Substitution by substitution: a nanobody against RidA

The target was RidA, a bacterial enamine deaminase, and the binder was a nanobody. Residues are numbered sequentially along each chain shown, rather than by an antibody scheme.

Target sequence: MYLAGQTALDAEGRIVPGDVVAQFERALSNLLTALRAAGGEPAQLATLTIYIVDMDDYRAHAREIGAVWRRLAGTRYPATSAVGVARLWDAEALVELQGTAVLPA

Starting nanobody: EVQLVESGGGLVQPGGSLRLSCVGSGRVIRNNSMGWYRQAPGQEPEFLARISHNGRTTYADSVKGRFTISRDLAKSTVYLQMDYLKPEDTAVYYCNAVIGPLGEEAWGQGTQVTVSS

Here is the predicted structure of the unmutated complex.
Amino acid sequence: MYLAGQTALDAEGRIVPGDVVAQFERALSNLLTALRAAGGEPAQLATLTIYIVDMDDYRAHAREIGAVWRRLAGTRYPATSAVGVARLWDAEALVELQGTAVLPA
Amino acid sequence: EVQLVESGGGLVQPGGSLRLSCVGSGRVIRNNSMGWYRQAPGQEPEFLARISHNGRTTYADSVKGRFTISRDLAKSTVYLQMDYLKPEDTAVYYCNAVIGPLGEEAWGQGTQVTVSS
């Protein structure tokens, strides 16, 4: 199962206010909402790619990001890549999450 | 595989000093945020100090002024210098690294510090 990339969009299509931690939390929540709608759960995430506009900013908040991950997704980690990008589609977006999941038959 | 090994714990009298060491495998000390935590029996783990990959340090208020975190990248080692030790500092002390982009953590086995007259 392929999950579309998620940024920190709210219900009105706006990037939520806040720092990279706030945007990571919303983007992850959006990703998990899509996963659950397809019948999955967080532990079934197999891969994750994290697109990051400001890598130094992200790394400075990595522990806080970890706390968000554990709260929303638990302690099972997908195979993960984090890559720096010049920009994301929305100019206000600081981070985007894209992944795959393996669901039971 | 990331490995962290703490040492330097022991028995010390109140007012004394100890230096804890955490040796990390490979480039883990150089590449990652490193921290010290402690846990006494029946207590929640307590954050003490952190040194980021670029060398910035942060301290919990409970130990600021008494504890100092540092590192020696050539020796792949992070240190916790503990001065003016009190009985309340008695705990198992753990070294920690944030090793991945989802805040994945590696932990050492811990080293016992006992402050007793």

The site combined a helical stretch of the target, carrying D56, R59, A62, R63 and R70, with a largely hydrophobic patch formed by F24, L48, I50, W69, Y77, P78, T80 and A82. The nanobody's CDR1 and CDR2 met the helix around target R59, while CDR3 reached across to the patch.

Structures and outcomes alike were computed rather than measured, with each effect coming from a comparison of predicted interfaces. A script made every design from the best one so far, called the parent.

The first design, E104I in CDR3, was predicted to enhance affinity. The glutamate had rested against target Y77, and the isoleucine did the same. A nonpolar side chain may simply be a better neighbour for an aromatic ring than a charged one. The gain came even though binder P101 lost touch with target T80 and binder E105 lost its salt bridge to target R63. This design became the parent.

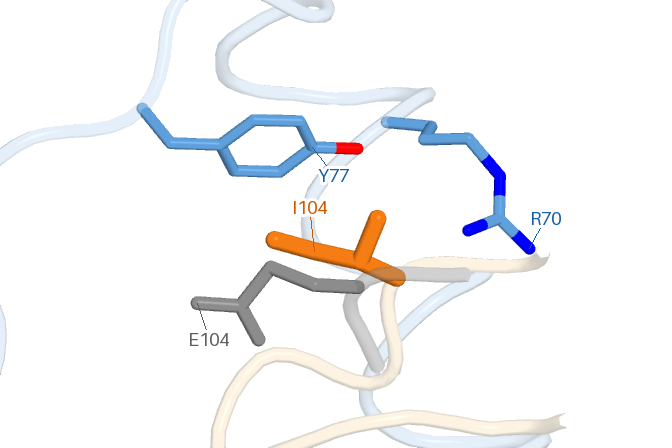
E104I beside target R70 and Y77, with the old side chain in gray, the new one in orange and target residues in blue. Each close-up shows one of several predicted models, with close polar atoms joined by dashes; only those that persist from model to model count as bonds in the text.

With N31I/H53F, the modelled interaction gained strength over the parent. In CDR1, position 31 kept its hydrogen bond to target R59, which ran through the backbone. In CDR2, the histidine had lain against R59 alone, whereas the phenylalanine also covered target D56 and A60. Binder N32 now hydrogen-bonded to R59 and touched target A62, and binder P101 traded target I50 for T80. Broader coverage of the helix is a plausible explanation, though neither substitution was tested alone. Both were carried forward.

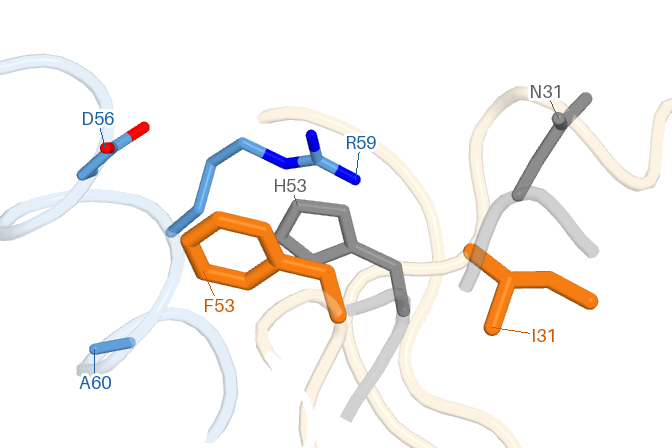
H53F and N31I with target D56, R59 and A60.

The model said that I31E/L102Y/E105L greatly weakened the interface. Binder L102 had nestled among target L48, W69, Y77, P78 and T80. Tyrosine added a hydrogen bond to T80 but let go of P78, and leucine at 105 gave up the salt bridge to target R70 with nothing lasting in its place. E31 kept the backbone bond to target R59, but binder N32 lost its contacts and G103 its bond to R70. The loosened hold on R70 and a bulky, polar-tipped ring in the patch could both have contributed.

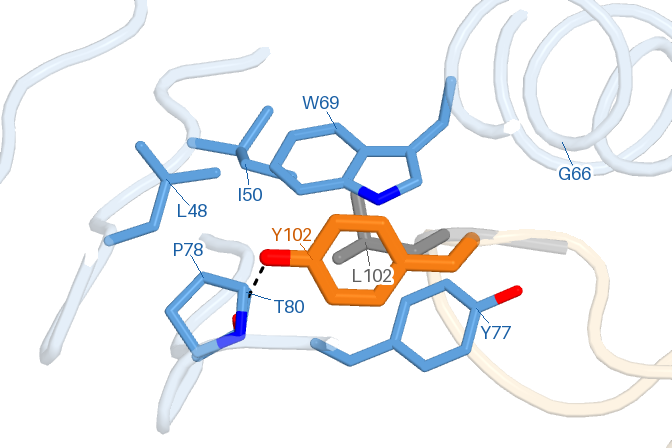
L102Y among target L48, I50, G66, W69, Y77, P78 and T80.

As for R50K/L102T/G103S, the binder ended up with much worse predicted binding. Lysine at binder position 50 remained a positive charge near target R63 but no longer leaned on it. Threonine at 102 fell short of target L48 and P78. Serine at 103 bonded to the backbone of target A62, replacing the glycine's backbone bond to R70. A less well filled patch and a shifted CDR3 seem likely costs.

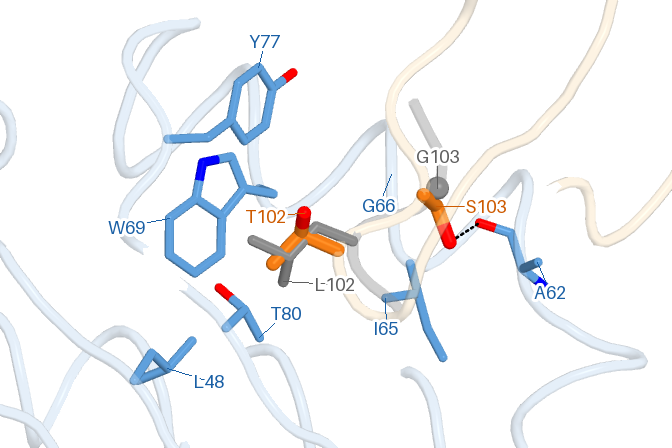
L102T and G103S with target L48, A62, I65, G66, W69, Y77 and T80.

Following I29V/F53Y/R56K, the complex showed essentially unchanged binding in the model. Binder position 29 only grazed target R59 either way, and binder position 56 had no lasting contact. Tyrosine at 53 gained hydrogen bonds to the side chain and backbone of target D56 but lost the contact with A60, perhaps an even trade. The parent was retained.

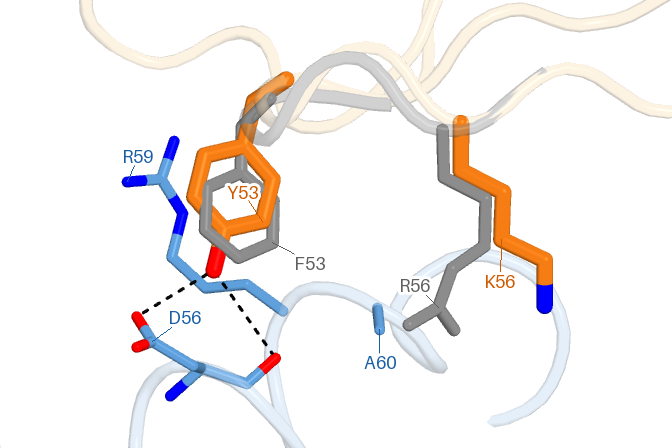
F53Y and R56K with target D56, R59 and A60.

N32K/V98M/L102F was predicted to make the nanobody bind far worse. In the parent, N32 bonded to target R59, V98 sat against target A62 and R63, and L102 occupied the hydrophobic patch. The variant could not be placed reliably, so its contacts offer no explanation. A lysine near R59 might be repelled, and the longer methionine or bulkier phenylalanine might not fit, but these are guesses.

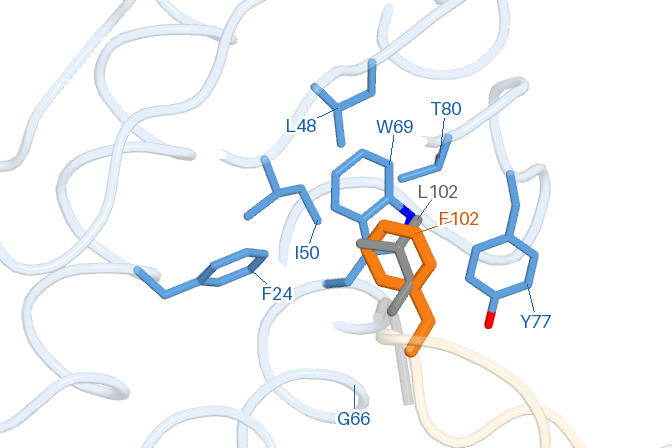
L102F with target F24, L48, I50, G66, W69, Y77 and T80.

I29T/M34V/V98I came out as an affinity-enhancing change in the model. Position 29 still just brushed target R59, and position 34 had no persistent target contact before or after. Isoleucine at 98 lay against target A62 and R63, as valine had, with one more carbon to offer. Binder E105 now packed along target R70 as well as pairing with its charge, while binder P101 left target T80. A snugger fit at 98 is plausible, but so is an indirect effect from CDR1. All three substitutions passed into the new parent.

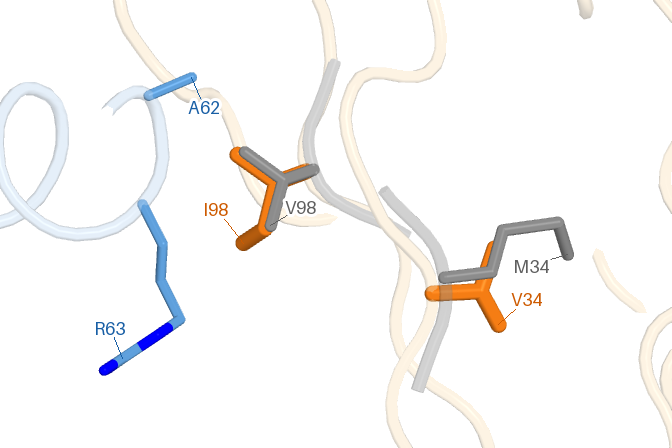
V98I and M34V with target A62 and R63.

The interaction made by R50W/F53W/P101L lost a great deal of predicted strength against that parent. Tryptophan at binder position 50 removed the like charge beside target R63 while still resting on it, and binder S33 and N96 gained hydrogen bonds to R63. However, tryptophan at 53 missed target A60. Leucine at 101 kept the backbone bond to target Y58 and the contact with A82, but exchanged target I50 for T80 and S81. Any benefit around R63 was apparently outweighed, perhaps by the bulk of the tryptophans or the loss of proline's rigidity.

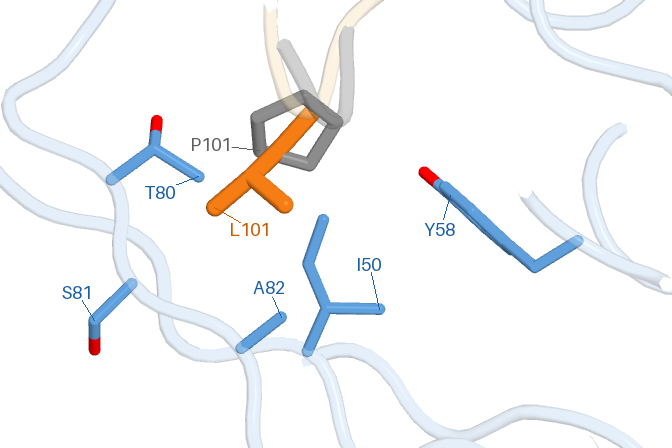
P101L with target I50, Y58, T80, S81 and A82.

According to the model, P101N/L102F/G103S severely weakened the interface. Asparagine at 101 touched only target T80, losing the proline's contacts with I50 and A82 and its backbone bond to Y58. Phenylalanine at 102 made a backbone bond to target R70 but did not reach L48. Serine at 103 again swapped R70 for the backbone of target A62. Proline and glycine both shape loops strongly, so replacing them together may have reseated the tip of CDR3.

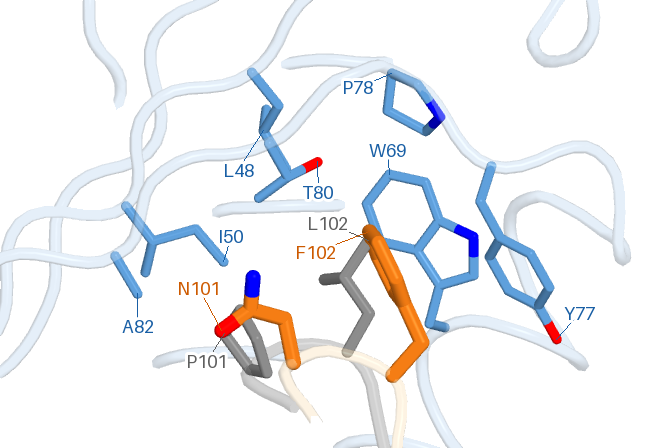
L102F and P101N with target L48, I50, W69, Y77, P78, T80 and A82.

With N32K/E105Y, the nanobody was expected to bind much worse. The substitutions removed the asparagine that bonded to target R59 and the glutamate that paired with target R70, and no trustworthy arrangement of the complex emerged. Both designs containing N32K ended this way, which fits the idea that a positive charge is unwelcome beside R59, although it was never tested alone.

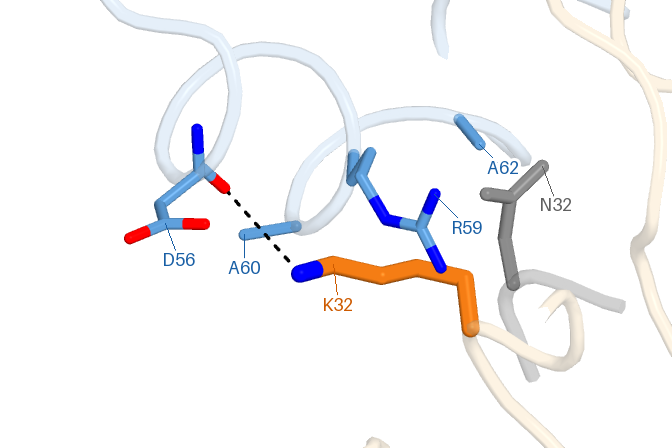
N32K near target D56, R59, A60 and A62.

After I31L/P101L, the complex showed impaired predicted binding. Leucine at 31 kept the backbone bond to target R59. Leucine at 101 behaved as before, holding on to target Y58 and A82 while moving from I50 to T80 and S81. Touching more residues evidently did not guarantee a better fit. Proline's constraint on the loop may matter more, though I31L could share the blame.

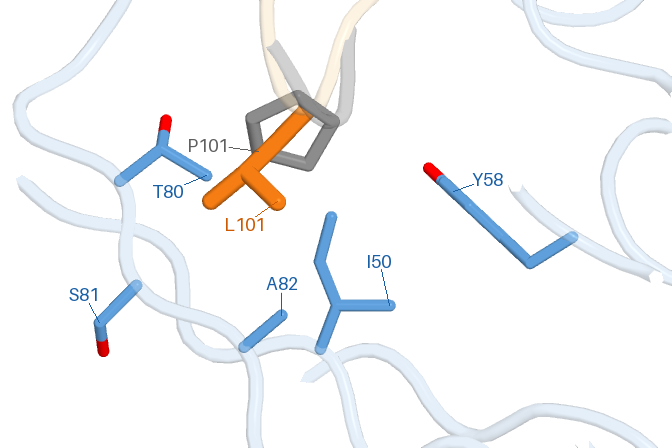
P101L beside target I50, Y58, T80, S81 and A82.

T29V/I31V made the nanobody bind far worse in the model. Position 29 lost its faint contact with target R59, and valine at 31 kept the backbone bond. The larger changes lay elsewhere: binder N32 let go of target R59 and A62, and binder R50 stopped packing against target R63. The substituted residues' own contacts do not explain such a drop, which may reflect a shift in CDR1.

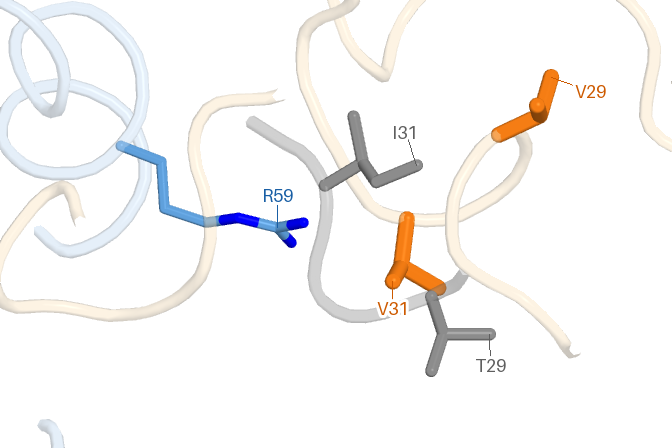
I31V and T29V near target R59.

F53A was predicted to be a strongly affinity-reducing change. The phenylalanine had covered target D56, R59 and A60, while alanine scarcely reached R59. Binder I31 and N32 also lost their hydrogen bonds to that arginine. As a lone substitution, this showed that the side chain at 53 mattered in the model, probably both for its own packing and for steadying R59 against CDR1.

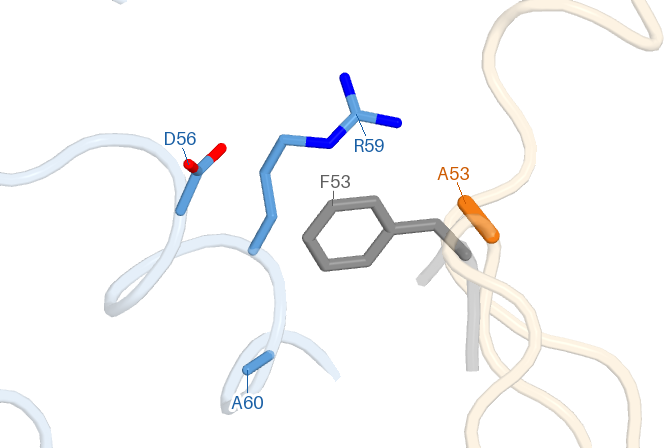
F53A with target D56, R59 and A60.

With G100S, the computed interaction lost much of the parent's strength. The glycine had only skimmed target A62, and the serine only skimmed R59. Yet binder I31 lost its bond to R59, and binder F53 came away from target D56 and A60. New contacts, from binder N32 to the R59 backbone and from P101 to target T80, did not compensate. This position probably needs glycine's small size or backbone freedom.

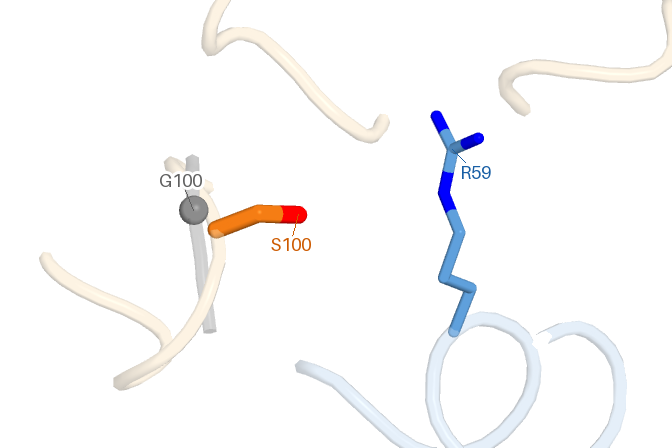
G100S near target R59.

The model indicated that F53Y/I104F weakened the interface. Tyrosine at 53 again hydrogen-bonded to target D56, but this time packed only against R59. Phenylalanine at 104 lay on target Y77, as isoleucine had, and binder L102 gained contact with target F24. Since F53Y had appeared in a neutral design, I104F is a suspect, but the parent and the tyrosine's contacts both differed here.

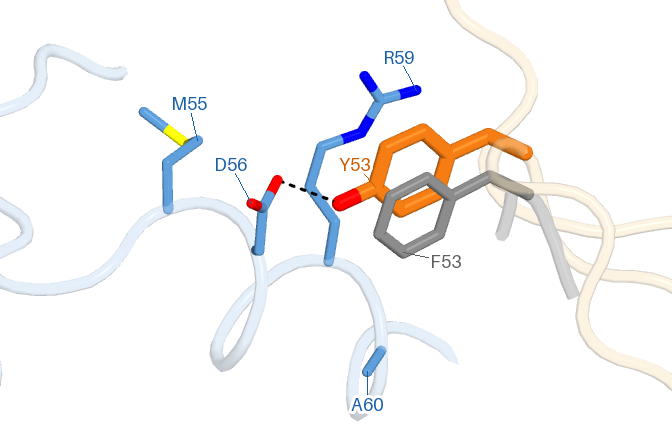
F53Y with target M55, D56, R59 and A60.

As for F53L/I98L/E105K, predicted binding ended up far worse. Leucine at 53 hardly met target R59, and the bonds from binder I31 and N32 disappeared, just as with alanine. Leucine at 98 kept target R63 but lost A62. Lysine at 105 still lay along target R70, but turned a salt bridge into a meeting of like charges. Each substitution offered a plausible reason for the loss.

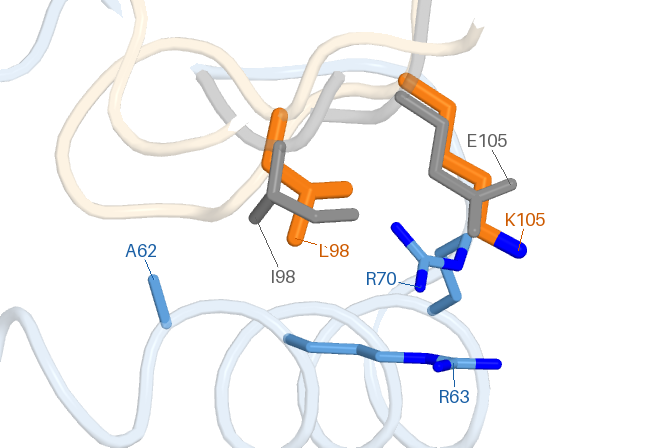
I98L and E105K with target A62, R63 and R70.

The best design overall was therefore the seventh, which differed from the start by I29T/N31I/M34V/H53F/V98I/E104I. It was predicted to bind far better than the starting nanobody, with a confidently modelled interface.

Final nanobody: EVQLVESGGGLVQPGGSLRLSCVGSGRVTRINSVGWYRQAPGQEPEFLARISFNGRTTYADSVKGRFTISRDLAKSTVYLQMDYLKPEDTAVYYCNAIIGPLGIEAWGQGTQVTVSS

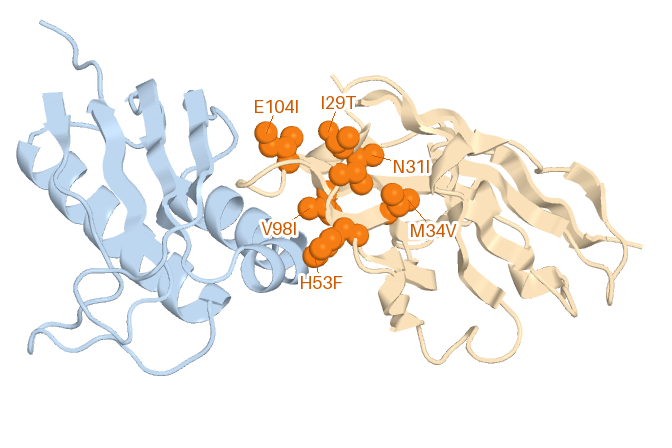
The whole final complex, with the target in pale blue, the binder in pale orange and side chains that differ from the start as orange spheres.

For this target, the predictions favor a binder that holds both the helix and the hydrophobic patch. On the helix, they favor an aromatic ring at binder position 53, preferably phenylalanine, over target D56, R59 and A60, with the I31 backbone and N32 bonding to R59. Isoleucine at 98 suited target A62 and R63, and glutamate at 105 complemented target R70. At the patch, they favor keeping binder G100, P101, L102 and G103, with the leucine among target L48, W69, Y77, P78 and T80, and isoleucine at 104 against Y77.

The predictions argue against a small or aliphatic residue at 53, a side chain at 100, lysines facing target R59 or R70, and polar or bulkier replacements at the CDR3 tip. Only the results for E104I, F53A and G100S came from lone substitutions, so the other preferences are less certain.